Researcher: The site mixes exposed aromatic and aliphatic side chains with charged ones, so a binder must cover greasy surface without stranding polar groups. The target is a gamma-glutamylcyclotransferase AIG2-like domain-containing protein from Cyanophyceae.

Target sequence: MLKVFVYGTLKPGEINYQRYCDQVAEVQEAIAYGKLFALPFGYPAAIFPENYLVRGYVLSFLDSTVLTALDELEDYHPDRLASQNDYQRHRVEVYHSNLEPLAKVWTYSMSRQKIAAYGGVFIKNGWWDFKLDYIF

Starting minibinder: MTYKERFLDHIIRLDSEMEGRMAHRAIILVNVLRDFGLDDLADRIDDLNDDGTLSLEQLQAAAREALAEVERQRAEQ

Folding the sequences together gives this model.
Amino acid sequence: MLKVFVYGTLKPGEINYQRYCDQVAEVQEAIAYGKLFALPFGYPAAIFPENYLVRGYVLSFLDSTVLTALDELEDYHPDRLASQNDYQRHRVEVYHSNLEPLAKVWTYSMSRQKIAAYGGVFIKNGWWDFKLDYIF
Amino acid sequence: MTYKERFLDHIIRLDSEMEGRMAHRAIILVNVLRDFGLDDLADRIDDLNDDGTLSLEQLQAAAREALAEVERQRAEQ
């Protein structure tokens, strides 16, 4: 079973959920230790691990081929230099809301240097939503 | 300026070096177009994106239309 922690446009209620996650088998609220940023491009980025909380969901899929579609969406290509990818895919520890361990799952992150270059704005409460406003 | 408006401004200011991520930007733009009631335009952009024929100029023109619609709706309030 494929498990992915999502904190942005792939969350239930966000634009990419319907397009990429129609085969989702399980949706579980989760948190991870990281820093979350709003990008002026209409999507967020995060750094893991960090001493803040990123709130999101673990999406579970029976069909692991979904990962190929998610990699394409996030511009992650394992055969090229990390600097050439928008996001990098790696494993992250995720927790229940009460901070009890939940799982170690896939997620996508962006380098601190790339977030800074894009003008990312820190989201202290760890919750990104396209309907919210951010001061860039 | 709202987050959606900042996104529209970003699209308008893109250059040819950013075309590699145009499909994802188009998905977001289609959603914004529908939110402002521009469904016919959203359908056109979505179809062009699915076919792989969407140009940067078409994407930017749609974003400009969306921004003009936002300004029109705001003036009516």
């Amino acid at each position: 079973m494929l498990k992915v922690f999502v904190y942005g446009t792939l969350k239930p209620g966000e634009i990419n959920y319907q397009r990429y996650c129609d085969q989702v088998a399980e949706v579980q609220e989760a948190i991870a230790y990281g820093k979350l940023f709003a990008l002026p491009f209409g999507y967020p980025a995060a750094i893991f691990p960090e001493n803040y909380l990123v709130r999101g969901y673990v999406l579970s899929f029976l069909d692991s081929t979904v990962l190929t579609a998610l990699d394409e969406l996030e511009d992650y290509h394992p055969d090229r230099l990390a600097s050439q990818n928008d996001y990098q895919r790696h494993r992250v520890e995720v927790y229940h809301s009460n901070l009890e361990p939940l799982a170690k799952v896939w997620t996508y992150s962006m380098s601190r240097q790339k977030i800074a270059a894009y003008g990312g704005v820190f989201i202290k409460n760890g919750w990104w939503d396209f309907k919210l406003d951010y001061i860039f | 300026m709202t987050y959606k408006e900042r996104f529209l401004d970003h699209i308008i200011r893109l250059d040819s070096e950013m075309e590699g991520r145009m499909a994802h930007r188009a998905i977001i733009l289609v959603n914004v177009l529908r939110d402002f009631g521009l469904d016919d335009l959203a359908d056109r952009i979505d179809d062009l994106n699915d076919d792989g024929t969407l140009s940067l100029e078409q994407l930017q023109a749609a974003a400009r239309e969306a921004l003009a619609e936002v300004e029109r709706q705001r003036a009516e309030q």

Modeller: Every structure and outcome here is computed, and none is measured.

Researcher: The first mutant combines K4Y and R6W in the binder's first helix. K4 rests on target F130, and R6 on target F136.

Modeller: It outperforms the start in silico and becomes the running best. Y4 touches target F130 and K131, while W6 spreads over target A38, L39, P40 and V121. The rings probably bury more nonpolar surface, though neither is tested alone.

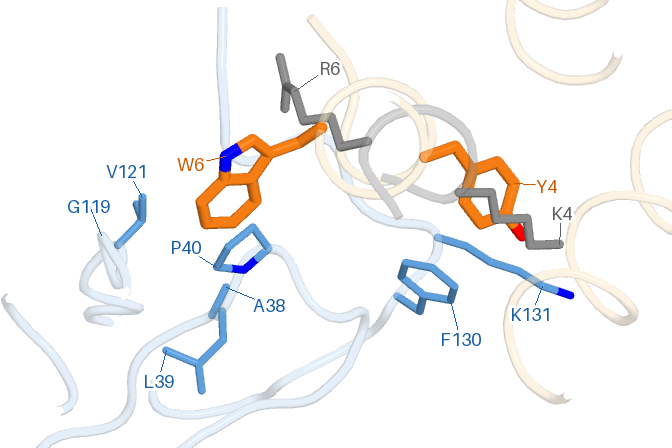
K4Y and R6W near target A38, L39, P40, V121, F130 and K131, with old side chains gray, new ones orange and target residues blue. These views use one predicted model apiece and draw its polar contacts as dashes; only those that persist from model to model count as bonds in the text.

Researcher: What about I27T, in the second helix? I27 touches target I15 and R19.

Modeller: It ties with the running best in silico and is not kept. T27 retains only target R19, suggesting that the I15 contact matters little here.

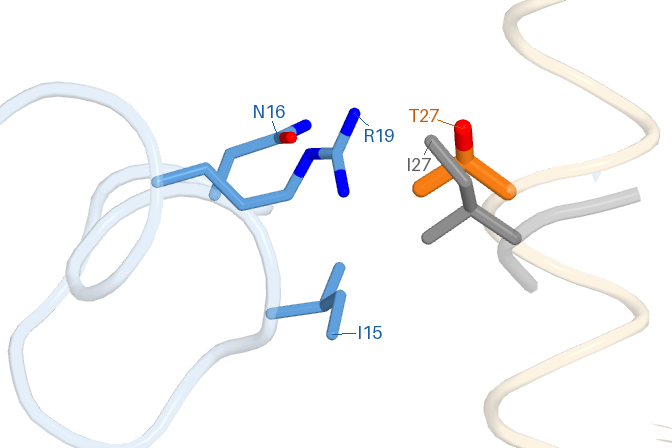
I27T beside target I15, N16 and R19.

Researcher: Next come H24K, I28M and D40R. H24 hydrogen-bonds to target N16 and touches Y43 and L73. I28 meets target G42 and F130, and D40, in the third helix, has no stable partner.

Modeller: This mutant outperforms the running best by a wide margin in silico, and all three changes carry forward. K24 still touches target Y43 and L73, now hydrogen-bonding to the L73 backbone. M28 adds target T9 and I15, while R40 stays unengaged. Long, flexible side chains may fit better at 24 and 28, but the credit cannot be divided.

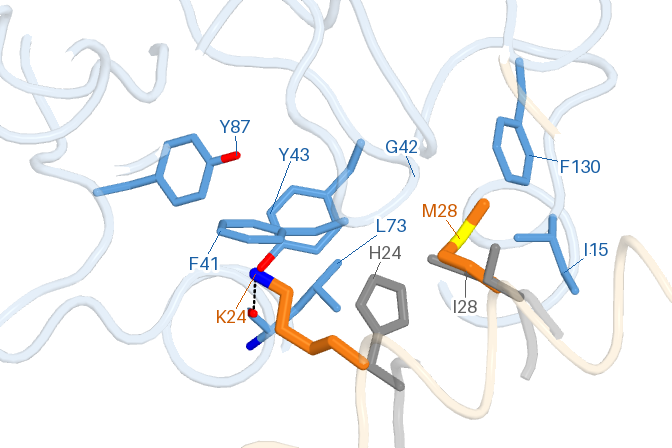
H24K and I28M among target I15, G42, Y43, L73 and F130.

Researcher: And H10V with R25Y? H10 lies against target P40 and F41, and R25 against F41.

Modeller: The pair underperforms badly in silico. No reliable binding arrangement emerges, so contacts cannot show which change is responsible.

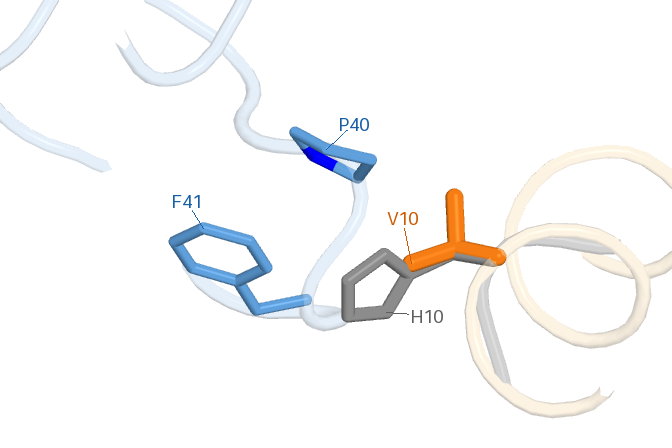
H10V, overlaid on the earlier pose, beside target P40 and F41.

Researcher: What does R25I do alone, at that same contact with target F41?

Modeller: It outperforms in silico and becomes the running best. I25 stays on target F41, joined by binder M18 and R21. R21 also gains a hydrogen bond to target Y118 but loses a salt bridge to target D75. A compact hydrophobe plausibly helps its neighbours close around the phenyl ring.

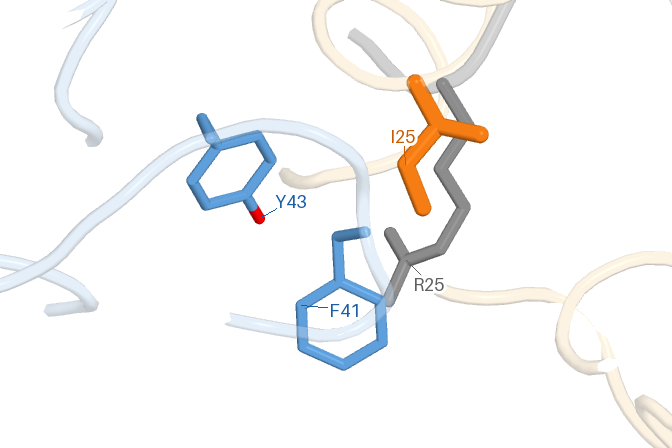
R25I beside target F41 and Y43.

Researcher: Now Y3H and K24A. Y3 sits among target A38, G42, W128, F130 and Y134, hydrogen-bonding to W128 and the L39 backbone. K24 leans on target Y43 and L73.

Modeller: In silico, this mutant severely underperforms, with no dependable placement. Both side chains shrink, and either could leave a gap.

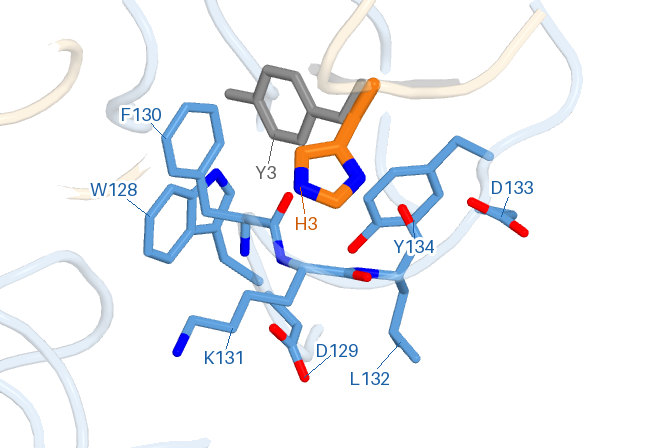
Y3H, overlaid on the earlier pose, near target W128, F130 and Y134.

Researcher: Consider Y3F, V32A and R74K. Y3 fills that same pocket, V32 touches target F130, and R74, in the fourth helix, has no lasting contact.

Modeller: They underperform heavily in silico. F3 touches target F130, Y134 and F136 without tyrosine's hydrogen bonds. A32 still meets F130, and K74 remains free. The missing hydroxyl is the likeliest cause, though it is not isolated.

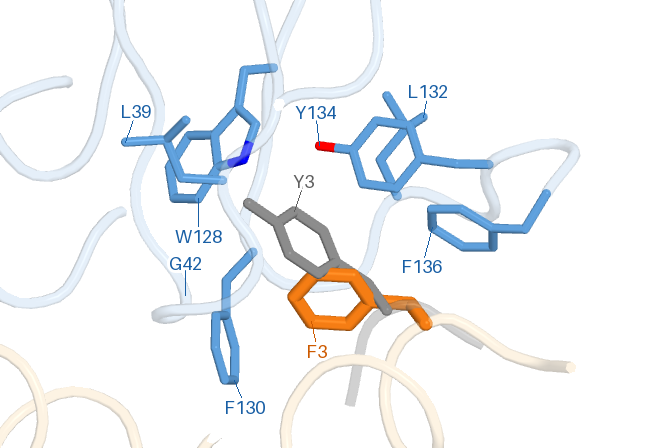
Y3F near target L39, W128, F130, Y134 and F136.

Researcher: How about W6T, F7E and N31A? W6 covers target A38, L39, P40, V121 and F136. F7 touches target F41, G42 and F130, and N31 touches target I15.

Modeller: The mutant underperforms sharply in silico, and its position is uncertain. Removing rings and adding a charge probably suits this greasy surface poorly.

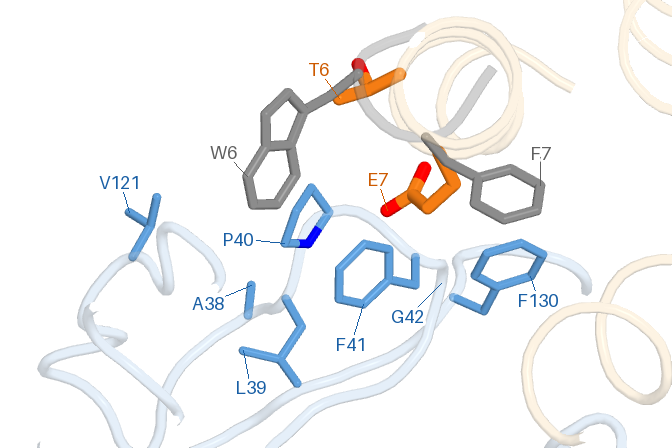
W6T and F7E near target A38, L39, P40, F41 and F130.

Researcher: Then W6R with D46K? W6 covers that patch, and D46 forms a salt bridge with target R19.

Modeller: Together they greatly underperform in silico, giving no trustworthy complex. Arginine may cover the patch less well, and lysine could repel target R19.

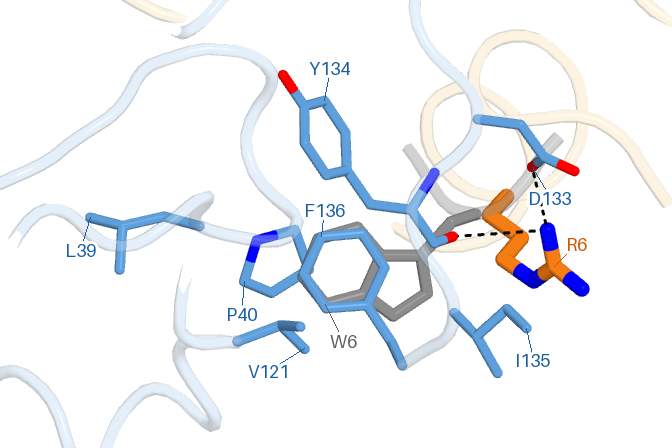
W6R near target L39, P40, V121 and F136.

Researcher: What about H10N, replacing the ring against target P40 and F41?

Modeller: It underperforms in silico. N10 keeps only target P40, and binder R21 also leaves F41. The smaller amide presumably covers that ring less well than histidine.

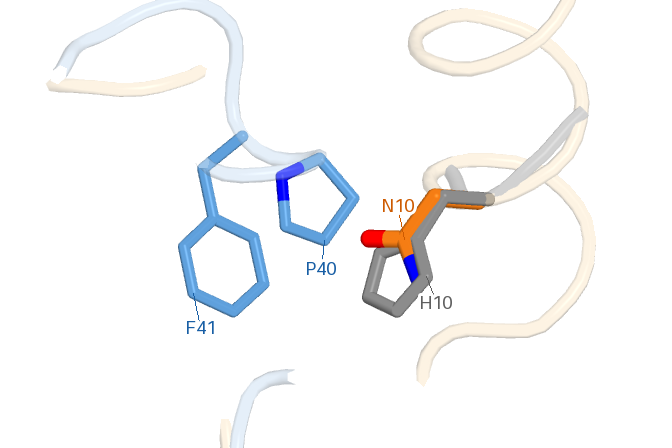
H10N beside target P40 and F41.

Researcher: And Y3E, at the tyrosine that hydrogen-bonds to target L39 and W128?

Modeller: On its own it underperforms drastically in silico. The binder shifts, leaving E3 against target I15 and pulling binder Y4 off target F130 and K131. This suggests that Y3 anchors the helix, and that a carboxylate cannot fill its largely nonpolar pocket.

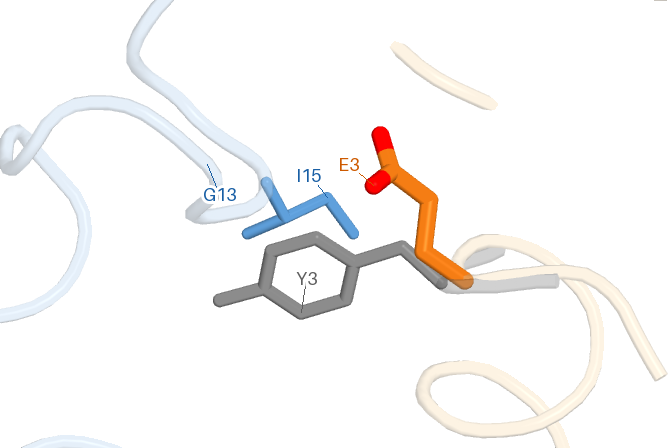
Y3E near target G13 and I15, with the old binder overlaid on the new pose.

Researcher: Take Y3W, R21H and D46E. Y3 occupies its pocket, and D46 pairs with target R19. R21 touches target F41, hydrogen-bonds to Y118 and forms a salt bridge with D86.

Modeller: In silico the combination underperforms by a long way. The binder moves: W3 lies on target I15 and F130, H21 retains only target Y118, and E46 has no steady partner. Tryptophan may be too bulky for the pocket, although the lost salt bridges could also contribute.

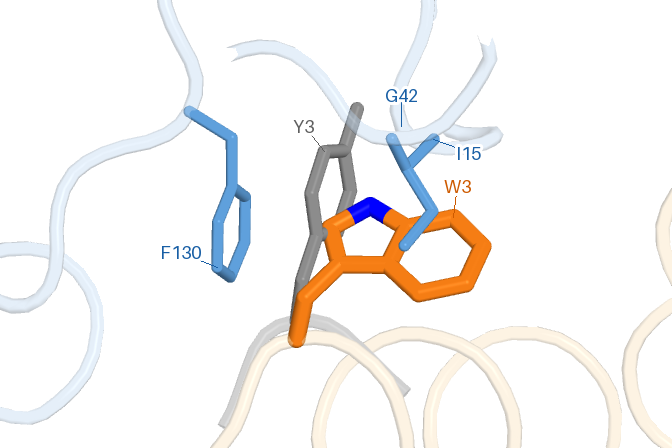
Y3W near target I15, G42 and F130, with the old binder overlaid on the new pose.

Researcher: What of Y3D with N31F? Y3 again starts beside target W128, and N31 on target I15.

Modeller: This pair strongly underperforms in silico, with no convincing docking. Aspartate probably shares glutamate's problem, leaving the effect of F31 unknown.

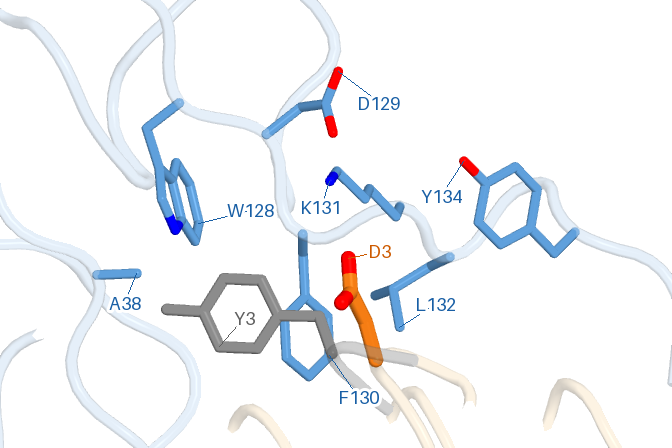
Y3D near target A38, W128, F130 and Y134.

Researcher: Next are K24N and M28R. K24 rests on target Y43 and L73, and M28 among target T9, I15, G42 and F130.

Modeller: They underperform substantially in silico. N24 only grazes target L73. R28 touches target I15 and F130, pairs with target E14 and hydrogen-bonds to the G42 backbone. Those polar gains may not repay burying a charge and shortening position 24.

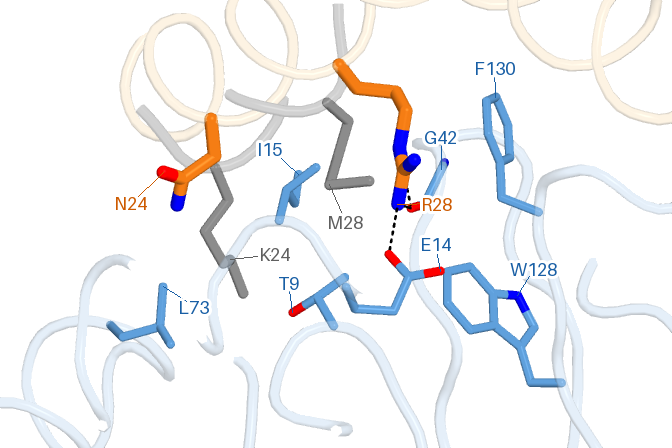
K24N and M28R near target E14, I15, G42, L73 and F130.

Researcher: And W6V with K24Y? W6 spans the patch around target P40, while K24 meets target Y43 and L73.

Modeller: The mutant underperforms severely in silico and has no settled position. Valine may be too small, or tyrosine too bulky, but no contacts are available to decide.

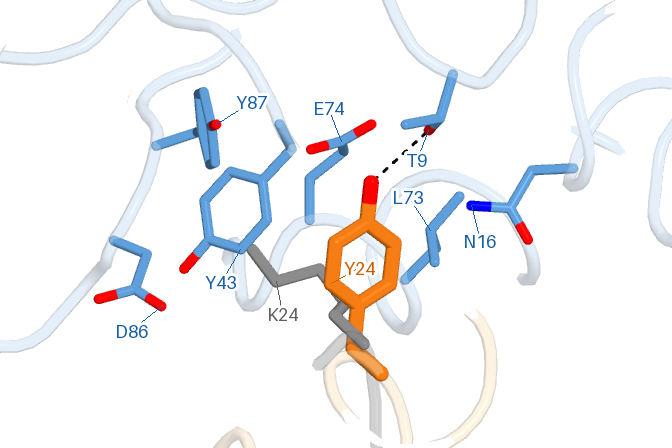
K24Y near target Y43, L73, E74 and D86.

Researcher: How do R21M and M28I fare? R21 engages target F41, D86 and Y118, and M28 meets target T9, I15, G42 and F130.

Modeller: They underperform by a large margin in silico. M21 still touches target F41 and Y118 but loses the salt bridge and hydrogen bond. I28 lets go of target T9 and I15. Either loss could matter.

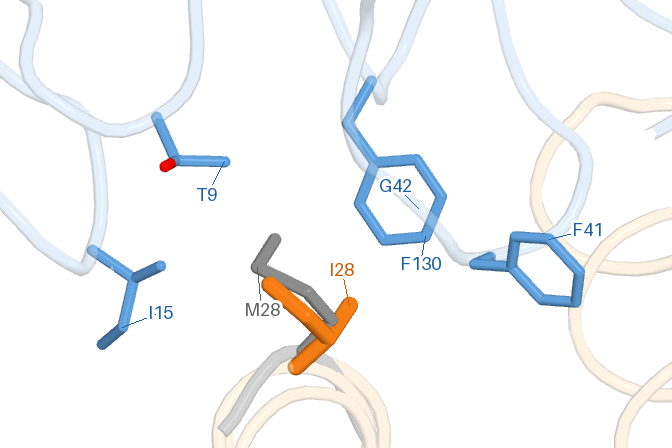
M28I near target T9, I15, G42 and F130.

Researcher: Now Y4K and K24I. Y4 lies on target F130 and K131, and K24 on target Y43 and L73.

Modeller: In silico this mutant underperforms badly, yielding no credible arrangement. Lysine at 4 is tolerated in the starting design, which casts some suspicion on I24, though the backgrounds differ.

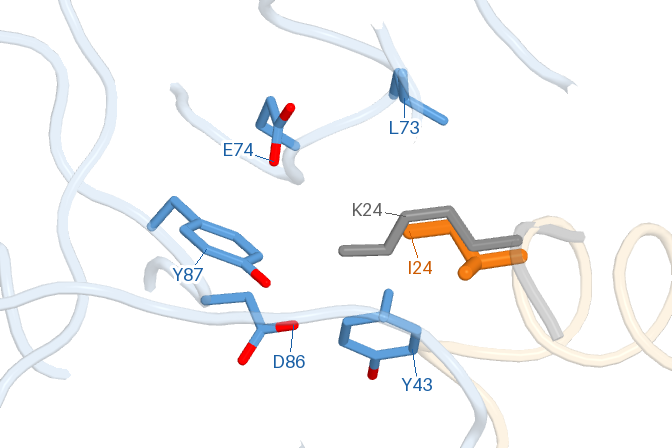
K24I near target Y43, L73, E74 and D86.

Researcher: What about L14G with I27T? L14, in a binder loop, has no persistent target contact, and I27 touches target I15 and R19.

Modeller: The pair outperforms in silico and becomes the running best. T27 keeps target I15, and G14 makes no steady contact. Binder E17 gains target Y118, and binder Y3 trades target Y134 for I135. Since I27T is neutral in the earlier background, glycine may help by easing the turn between helices, but the contacts do not establish that.

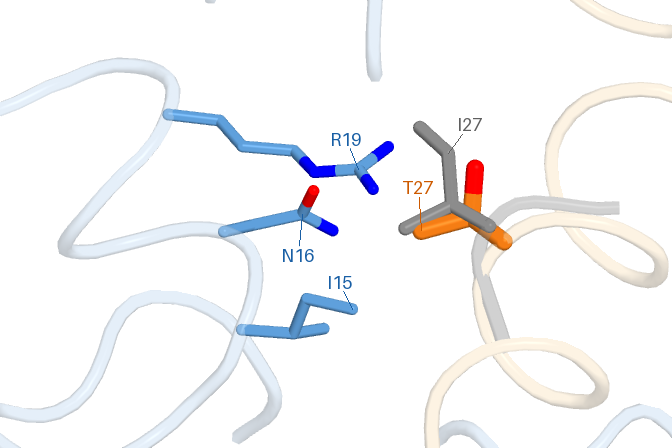
I27T near target I15, N16 and R19.

Researcher: And R21H alone? R21 touches target F41, hydrogen-bonds to Y118 and forms its salt bridge with D86.

Modeller: It underperforms in silico. H21 retains target F41 and Y118, but its link to D86 becomes an ordinary hydrogen bond. Although binder K24 now pairs with target D86, arginine's charge and reach seem preferable.

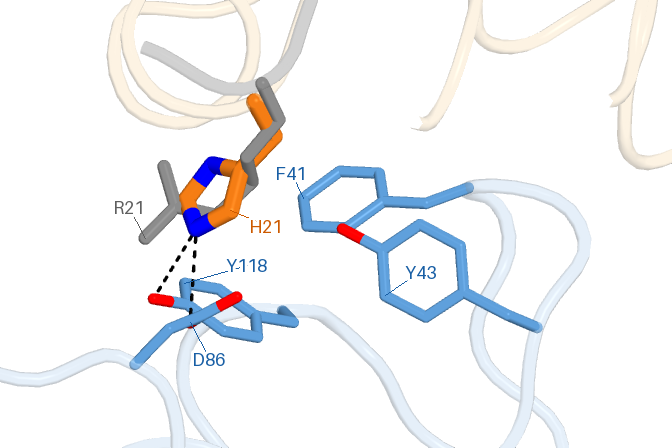
R21H among target F41, Y43, D86 and Y118.

Researcher: Which design is best overall?

Modeller: The one carrying K4Y, R6W, L14G, H24K, R25I, I27T, I28M and D40R. It far outperforms the start in silico, with a confidently predicted interface.

Final sequence: MTYYEWFLDHIIRGDSEMEGRMAKIATMLVNVLRDFGLDRLADRIDDLNDDGTLSLEQLQAAAREALAEVERQRAEQ

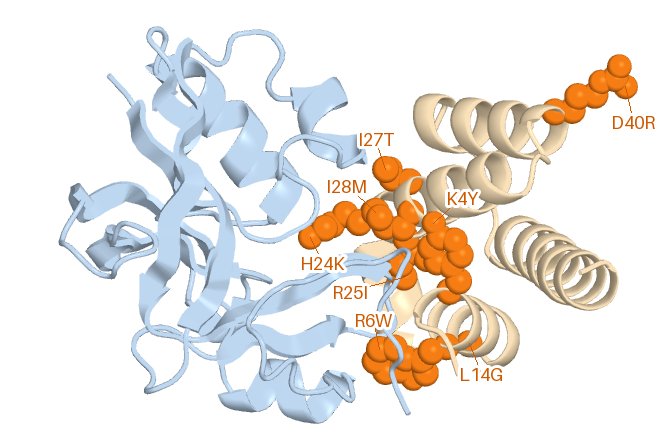
The final complex, with the target pale blue, the binder pale orange and side chains that differ from the start as orange spheres.

Researcher: What does this target want from a binder?

Modeller: The predictions favor an aromatic first helix. Binder Y3 fills a pocket and hydrogen-bonds to target W128 and the L39 backbone. Binder Y4, W6, F7 and H10 cover the surface around target P40, F41 and F130.

On the second helix, they favor a compact hydrophobe at 25 against target F41, and flexible methionine at 28 reaching target T9 and I15. Charges belong beside partners: binder R21 with target D86, binder K24 along target Y43 toward E74, and binder D46 with target R19. Position 27 accepts threonine, and glycine may suit the loop at 14.

The predictions argue against replacing Y3, especially with an acid, shrinking H10 or removing the charge at 21. Losing W6, K24 or M28 also looks costly, though that evidence comes only from combined changes.